# Stepwise changes to a nanobody against a cohesin domain

The target is the cohesin domain of cellulosomal-scaffolding protein A from Acetivibrio thermocellus.

Target sequence: ATMTVEIGKVTAAVGSKVEIPITLKGVPSKGMANCDFVLGYDPNVLEVTEVKPGSIIKDPDPSKSFDSAIYPDRKMIVFLFAEDSGRGTYAITQDGVFATIVATVKSAAAAPITLLEVGAFADNDLVEISTTFVAGGVNLGSSVPTTQPNVPSD

Starting nanobody, numbered sequentially along the chain: QLQLVESGGGLVQAGGSLRLSCTASGSATIMGWFRQGPGKEREFVAYINVRYGKTYYADSVKGRFTISRDNAKNTLYLQMNSLKSEDTAVYYCAALAKEEDTSYSVWGKGTRVTVSS

Modelled complex:
């Protein structure tokens, strides 16, 4: 079976703070113990300020298993996860939000968030989990008021 | 065909130190150490994410063991300090390799560590 990583789709006005969930679906019952991947975005359109660990991360201190980094100069966000109990206790075994991207909308343009790289997704025996990504982002294919920048009238 | 060759196992007194090495013949995205003690299930000891250098440790070894990698030698290390009898195990180097859009796991043959009290 194939696990899906779904990048959320959000519509919001310029200046709004938004949260874009990264959701895992079809998590194997044996669990996901290790992953890394890189998402791309446009910092001229979307100011990413924070990445929060999601509710499906079991470690009581999520920072022990989850990490991320935002690189606006490279237009990318890095995501890292490894369960750290030694016996799979904190492997992710249920569907839900893996991480949340927190951003401010800077422009009315469409702001896709897409996969750039994947290292792998693996269970606690280092067996690869077949995984697909579904792209998302902010203001994709929807009208955003073109008057949000205040355009002078004639 | 990534290959992993471990070395450095042996007999050591409790409280002592030992360094394990694992030489890789190719590229990996994740490398790490696992161990299996007498009558126990295999457990992870430490991982390193090769691209970003992030390290992860099992709770039982935090503060005592250090994983590191020498990129020039393509060699993974496990420095084991303050060893306890509970650390007696066969230690396996493992990696998640990526070749031609395919990922696969690779395991070394293991190196034995015996901690005498």
């Amino acid at each position: 079976a194939t696990m899906t990583v779904e990048i959320g789709k959000v519509t919001a006005a310029v200046g709004s703070k938004v949260e874009i969930p990264i959701t895992l679906k079809g998590v194997p019952s044996k669990g996901m113990a290790n992953c890394d991947f890189v998402l791309g975005y446009d910092p001229n359109v979307l100011e990413v300020t924070e990445v929060k660990p999601g509710s499906i991360i079991k470690d009581p201190d999520p920072s022990k298993s989850f990490d991320s980094a935002i690189y606006p100069d490279r237009k990318m966000i890095v995501f890292l996860f490894a369960e750290d109990s030694g016996r799979g206790t904190y492997a992710i075994t249920q569907d839900g939000v893996f991480a949340t991207i927190v951003a401010t909308v800077k422009s009315a343009a469409a702001a896709p968030i897409t996969l750039l790289e994947v290292g792998a997704f693996a269970d606690n025996d280092l067996v690869e989990i077949s995984t697909t990504f579904v792209a998302g982002g902010v203001n994709l294919g929807s009208s955003v008021p073109t008057t949000q920048p205040n355009v002078p009238s004639d | 065909q990534l290959q992993l060759v471990e070395s450095g196992g042996g007999l050591v007194q409790a409280g002592g130190s030992l360094r394990l090495s694992c030489t890789a013949s190719g590229s990996a995205t994740i490398m790490g150490w696992f161990r299996q003690g007498p009558g126990k299930e295999r457990e992870f000891v430490a991982y390193i994410n090769v691209r970003y250098g992030k390290t992860y440790y099992a709770d039982s070894v935090k503060g005592r063991f250090t994983i590191s990698r020498d990129n020039a030698k393509n060699t993974l290390y496990l420095q084991m300090n303050s060893l306890k009898s509970e650390d007696t195990a066969v230690y396996y180097c493992a990696a998640l390799a990526k070749e031609e859009d395919t990922s696969y796991s690779v395991w070394g043959k293991g190196t034995r560590v015996t901690v005498s009290s």

All structures and outcomes here are computational predictions of the binding interface, not measurements.

## Step 1: T29Y

Tyrosine replaces binder T29, which only grazes target G119. Versus the parent sequence, the T29Y variant is predicted to be a far weaker binder. It yields no reliable pose, so contacts cannot explain the drop, though the ring may be too bulky here. The replacement is discarded.

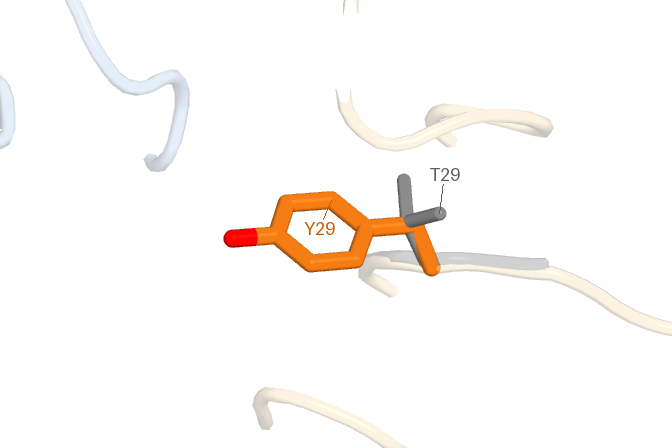
T29Y, with the old binder overlaid on the new pose; close-ups show the old side chain in gray, the new in orange and target residues in blue, though none is near enough here. Only one of the repeated predictions is pictured each time, with dashes for its possible hydrogen bonds; some don't hold up in repeat predictions, and the text doesn't count them.

## Step 2: Y56L

Binder Y56, which rests against target S65, F81 and A82, becomes leucine. Variant Y56L behaves as a compromised binder in the prediction. Its placement is uncertain, but leucine plausibly cannot cover the surface that a flat aromatic ring does. Y56 stays.

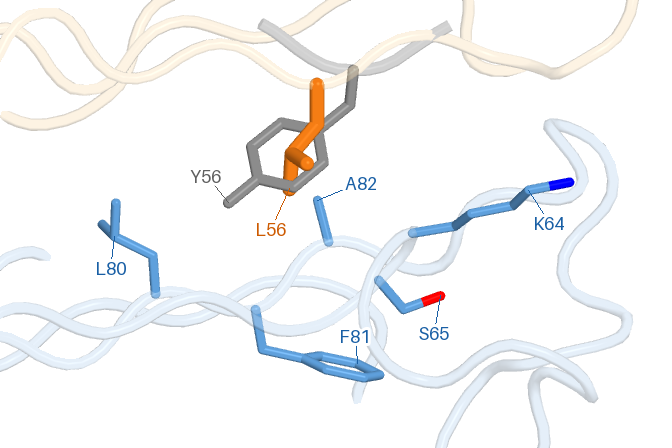
Y56L beside target S65, F81 and A82.

## Step 3: S105T

Threonine replaces binder S105, which lies against target L126. The S105T variant is predicted to bind the target better. T105 still touches L126 and now hydrogen-bonds to its backbone, although binder L96 and K98 lose contacts. The added methyl group may help hold the hydroxyl in a useful orientation. This variant becomes the parent sequence.

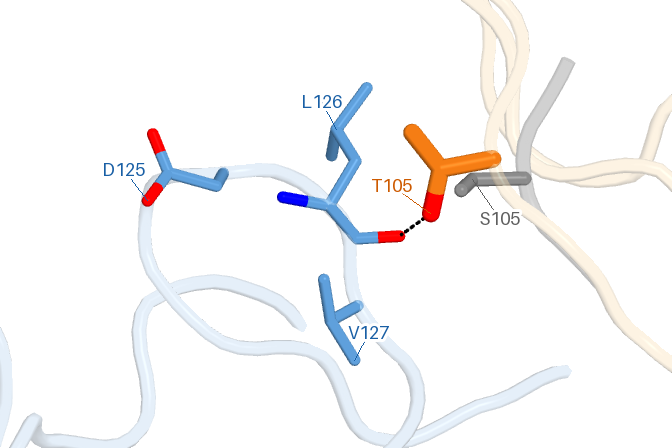
S105T beside target D125, L126 and V127.

## Step 4: S103Y

Binder S103, which touches and hydrogen-bonds to target E128, becomes tyrosine. Versus the parent sequence, this variant is expected to be about as good a binder. Y103 hydrogen-bonds to the backbone of target G119 and covers G119, A120 and E128. Losing the E128 hydrogen bond and some packing elsewhere may cancel that gain. The parent sequence is unchanged.

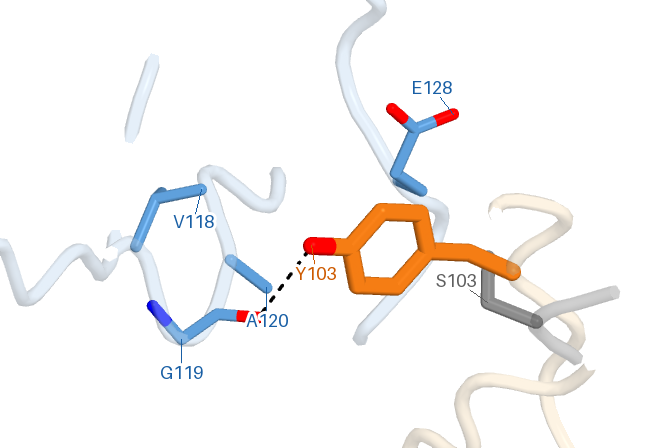
S103Y beside target G119, A120 and E128.

## Step 5: S103I

Isoleucine now replaces binder S103, the hydrogen-bond partner of target E128. Variant S103I is modelled as a slightly compromised binder. I103 sits against target A120 and E128, but its side chain cannot hydrogen-bond, which may explain the small cost. Binder Y56 and D59 also lose contacts. S103 stays.

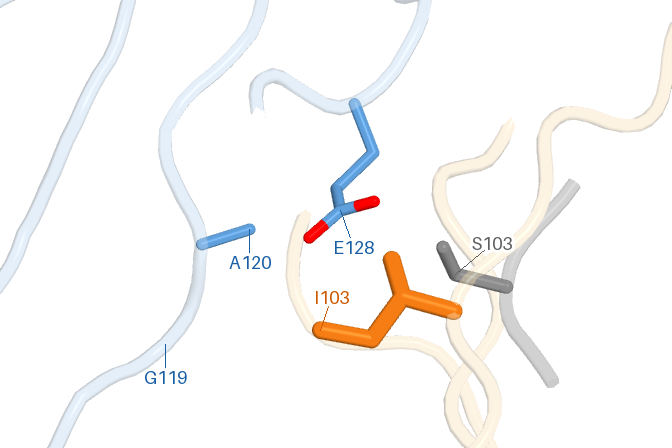
S103I beside target G119, A120 and E128.

## Step 6: T105R

Binder T105, which touches target L126 and bonds to its backbone, becomes arginine. The T105R variant is predicted to bind far worse. No dependable pose emerges, so it is only an inference that a long, charged chain cannot do the short hydroxyl's job. The replacement is dropped.

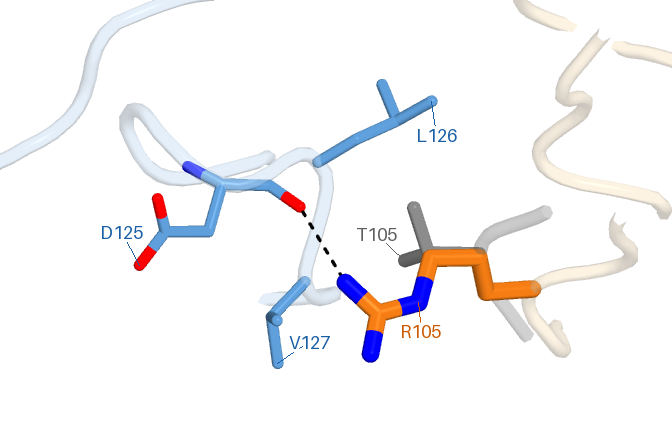
T105R beside target D125, L126 and V127.

## Step 7: T29L and S103Y

Leucine replaces binder T29, which skims target G119 and A120, and tyrosine replaces binder S103, which bonds to target E128. Versus the parent sequence, this variant is predicted to be the stronger binder.

Y103 again bonds to the target's G119 backbone and lies against A120 and E128. Since S103Y alone is neutral, L29 appears to make the difference, at least alongside Y103. Its contacts remain marginal and do not show why. Both replacements are carried forward.

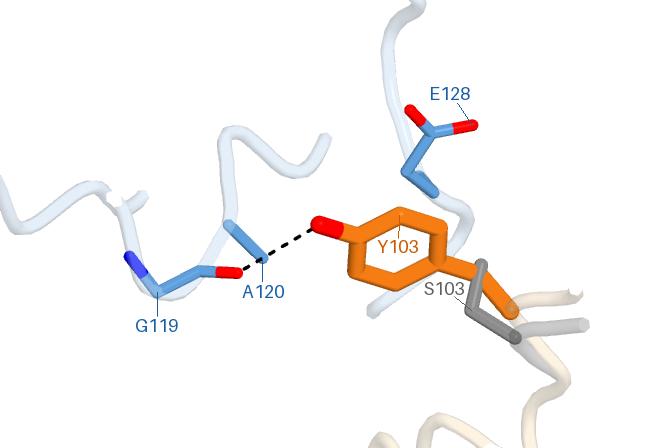
S103Y with target G119, A120 and E128.

## Step 8: I30Y, Y47K and T105V

Before these replacements, binder I30 touches target N34, binder Y47 touches target A82 and L126, and binder T105 bonds to the L126 backbone. The variant behaves as a severely compromised binder in the prediction and cannot be placed reliably. Added bulk, a charge beside nonpolar residues or the missing hydroxyl could each be responsible. None of the replacements is kept.

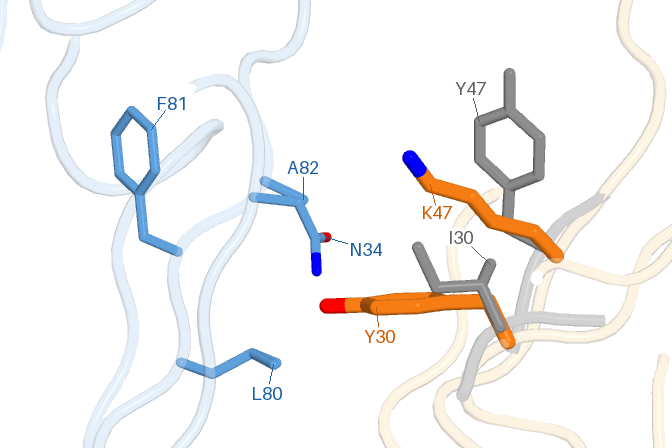
Y47K and I30Y near target N34, L80, F81 and A82, with the old binder overlaid on the new pose.

## Step 9: Y47L, N49R and Y103N

In the parent sequence, Y47 rests on target A82 and L126, N49 hydrogen-bonds to target D36, and Y103 bonds to the backbone of target G119. The triple variant is predicted to bind the target better.

R49 forms a salt bridge with target D36, lies along C35 and D36, and hydrogen-bonds to N34 and the A120 backbone. Binder L47 touches target N34, and binder N103 bonds to target E128. Arginine seems well suited to an acid ringed by hydrogen-bond acceptors, and the smaller leucine may leave it room, but this step cannot divide the credit. All three replacements enter the parent sequence.

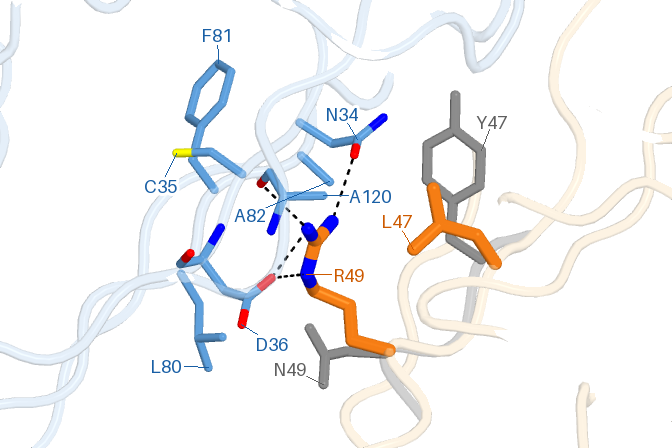
N49R and Y47L among target N34, C35, D36, A82 and A120.

## Step 10: R49N, N103S and T105N

These replacements alter binder R49, N103 and T105, which engage target D36, E128 and L126, respectively. Versus the parent sequence, the variant is expected to be a much weaker binder.

N49 hydrogen-bonds to target D36 without a salt bridge, S103 keeps the bond to target E128, and N105 bonds to the backbone of target D125 instead of L126. Losing the arginine's network is a plausible cause, though the shifted backbone bond may contribute. The parent sequence stands.

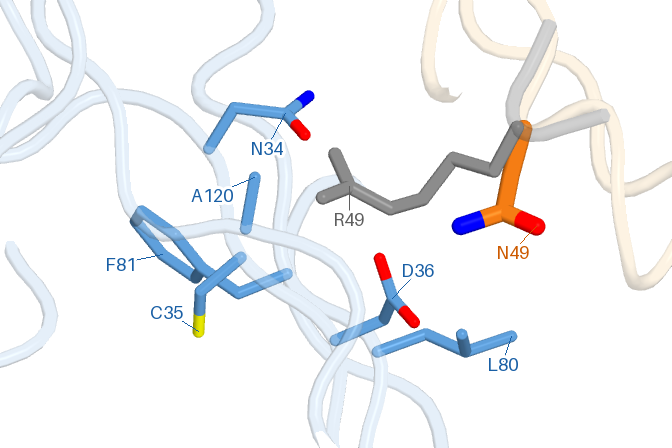
R49N beside target N34, C35, D36 and A120.

## Step 11: R49L, R51Y and A95V

Binder R49 and R51 form salt bridges with target D36 and E117, while binder A95 just brushes target L126. With all three replaced, the variant is modelled as a greatly compromised binder.

L49 touches target D36, Y51 touches target V38 and E117, and V95 remains peripheral. Both acids lose their positive partners, and packing probably cannot compensate. The variant is set aside.

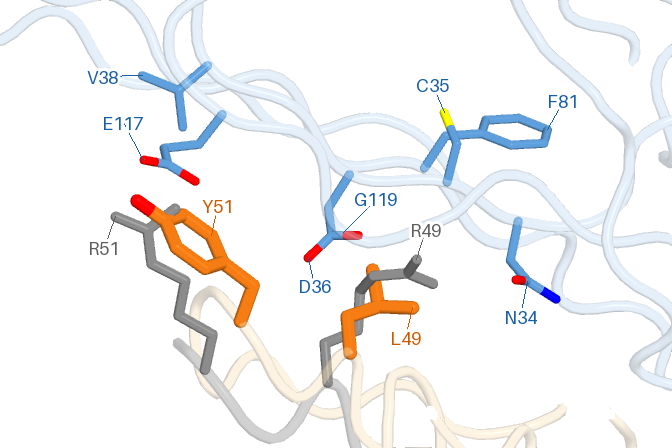
R49L and R51Y beside target D36, V38 and E117.

## Step 12: L47H and R49Y

Histidine replaces binder L47, next to target N34, and tyrosine replaces binder R49, the partner of target D36. This variant is predicted to bind far worse.

H47 hydrogen-bonds to target N34, and Y49 to the backbones of target C35 and F81. These new bonds apparently do not make up for the lost charge pair, although either replacement could carry a cost. Neither is kept.

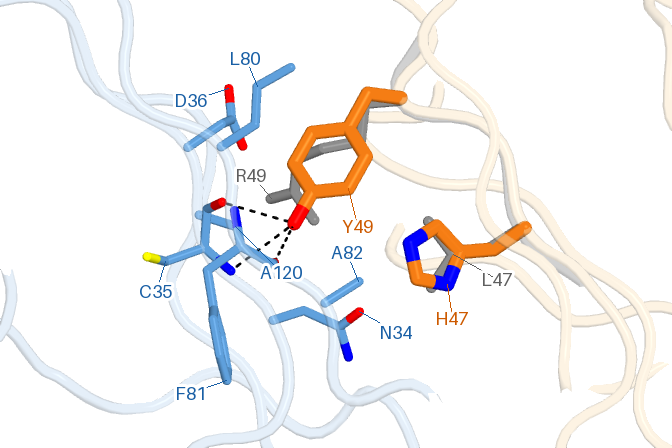
R49Y and L47H among target N34, C35, D36, F81 and A82.

## Step 13: R49L and K54V

Binder R49 pairs with target D36, while binder K54 pairs with target D67 and lies against L80. Versus the parent sequence, the variant with leucine and valine here is computed to be a far weaker binder.

L49 still touches target D36 and V54 still touches target L80, but both salt bridges vanish. Nonpolar side chains seem a poor match for these acidic spots. The parent sequence is retained.

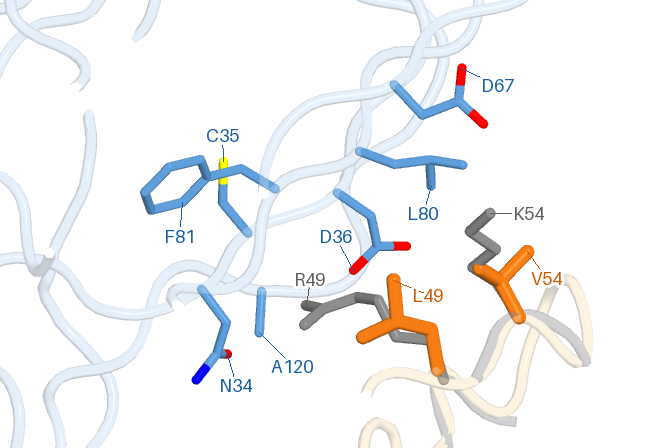
R49L and K54V beside target D36, D67 and L80.

## Step 14: L29I and N103Y

Binder L29, which hardly reaches target G119 and A120, becomes isoleucine, and binder N103, bonded to target E128, becomes tyrosine. In the prediction, the variant behaves as a binder roughly equivalent to the parent sequence.

I29 settles against target G119 and Y103 bonds to that residue's backbone, while binder Y52 loses packing. Gains and losses seem to balance, and the replacements are not adopted.

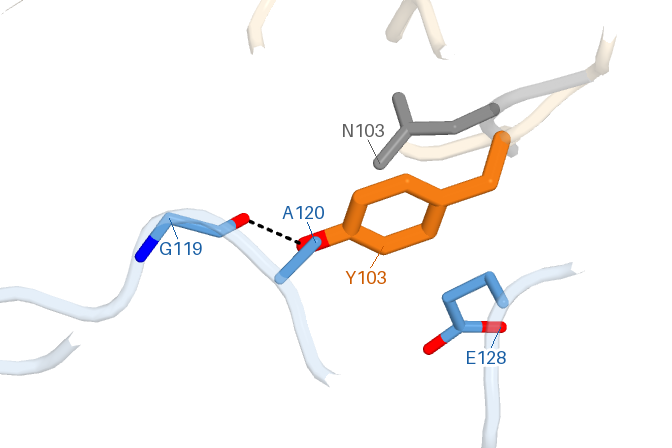
N103Y beside target G119, A120 and E128.

## Step 15: R49M, K54H and N103K

This step alters binder R49 and K54, salt-bridged to target D36 and D67, and binder N103, bonded to target E128. The variant is expected to bind much worse.

M49 and H54 merely touch target D36 and L80, respectively, while K103 gains a salt bridge with target E128. A new charge pair there evidently does not offset the other changes. The parent sequence stays.

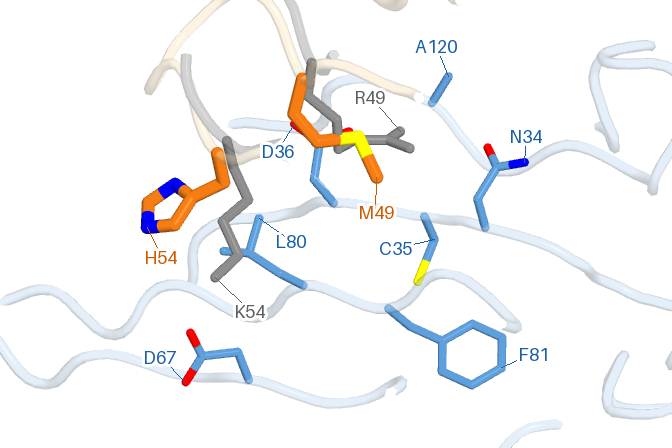
R49M and K54H beside target D36, D67 and L80.

## Step 16: Y56W and T105K

Tryptophan replaces binder Y56, on target F81 and A82, and lysine replaces binder T105, on target L126. Versus the parent sequence, this variant is predicted to be a far weaker binder.

There is no trustworthy pose to inspect. The result echoes T105R, suggesting that long positive side chains fit poorly there, but the effect of Y56W cannot be separated. Both are discarded.

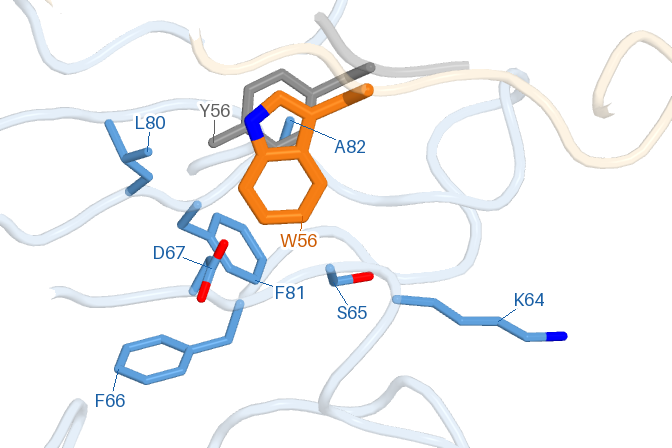
Y56W beside target S65, D67, F81 and A82.

## Step 17: R49N and N103Y

Binder R49, paired with target D36, returns to asparagine, and binder N103, bonded to target E128, returns to tyrosine. The variant is modelled as a compromised binder.

N49 keeps only a hydrogen bond to target D36, and Y103 bonds to the target's G119 backbone. Binder R42 and E43 also lose their salt bridges. Because N103Y is tolerated alongside L29I in step 14, removing the arginine is the likelier cause. The parent sequence is unchanged.

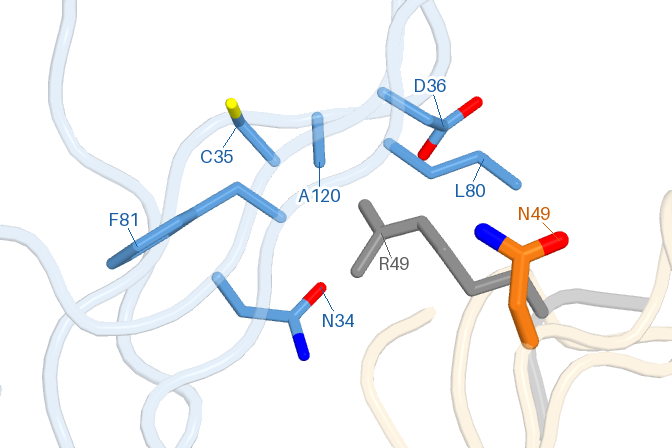
R49N with target N34, C35, D36 and A120.

## Step 18: L47Y and R49N

Binder L47, against target N34, and binder R49, paired with target D36, both revert to their starting residues. The variant is predicted to bind far worse.

Y47 touches target N34 and A82 and hydrogen-bonds to N124, while binder N49 bonds to target D36. Binder N103 is still present, so the gain in step 9 appears to depend on the pair at positions 47 and 49. L47 and R49 stay.

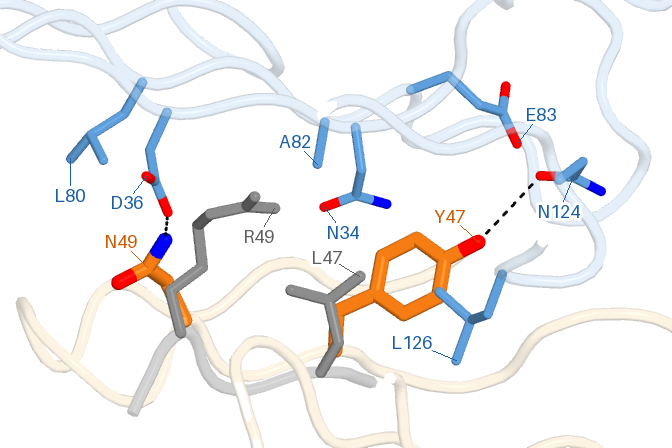
R49N and L47Y among target N34, D36, A82 and N124.

## Step 19: L29T, N103S and T105S

Starting residues return at binder L29, near target G119, at binder N103, bonded to target E128, and at binder T105, bonded to target L126. Versus the parent sequence, the variant is expected to be a much weaker binder.

T29 gains a bond to the target's G119 backbone and S103 holds target E128, but S105 loses the backbone bond and scarcely reaches target L126. That loss fits step 3, although the other replacements may share the cost. None is carried forward.

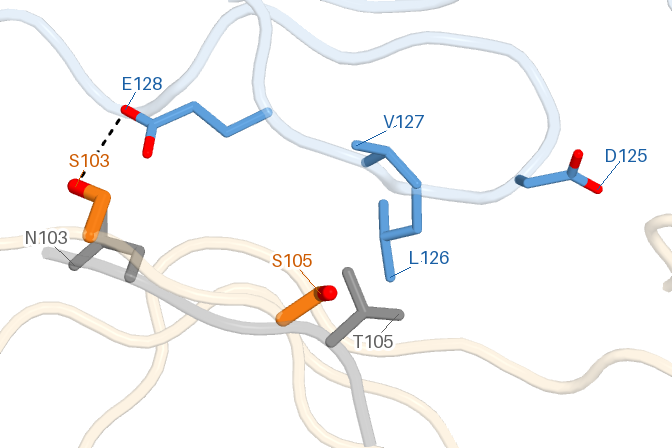
T105S and N103S beside target D125, L126, V127 and E128.

## The final design

The best design is the one from step 9, carrying T29L, Y47L, N49R, S103N and S105T. It is predicted to bind far better than the starting nanobody, and its interface is modelled with confidence.

Final sequence: QLQLVESGGGLVQAGGSLRLSCTASGSALIMGWFRQGPGKEREFVALIRVRYGKTYYADSVKGRFTISRDNAKNTLYLQMNSLKSEDTAVYYCAALAKEEDTNYTVWGKGTRVTVSS

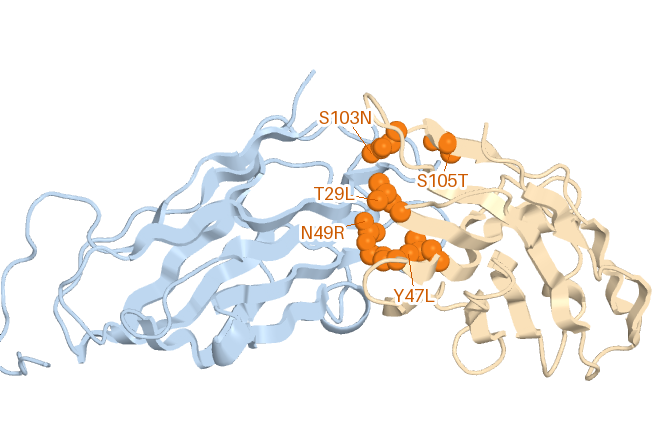
The final complex, with the target in pale blue, the binder in pale orange and side chains that differ from the start as orange spheres.

## What this target wants from a binder

The predictions favor positive side chains facing the target's acids. The best-supported case is binder R49, with L47 beside it, which pairs with target D36 and bonds to N34 and the A120 backbone. Every variant that removes this arginine fares worse, though none changes it alone. Binder R51 and K54 pair with target E117 and D67 and seem worth keeping, but they are only ever replaced together with R49.

The predictions also favor threonine at binder position 105, where a compact side chain with a hydroxyl meets target L126, and tyrosine at 56, against target F81 and A82. Binder position 103 is more forgiving: asparagine, serine and tyrosine all find hydrogen bonds. Position 29 accepts leucine or isoleucine. Binder R42, E43, F44, Y52, D59 and K62 add further contacts, but their importance is untested.

The changes to avoid, by these predictions, are tyrosine at binder position 29, leucine at 56, long positive side chains at 105, and trading the salt bridges for nonpolar packing or neutral hydrogen bonds.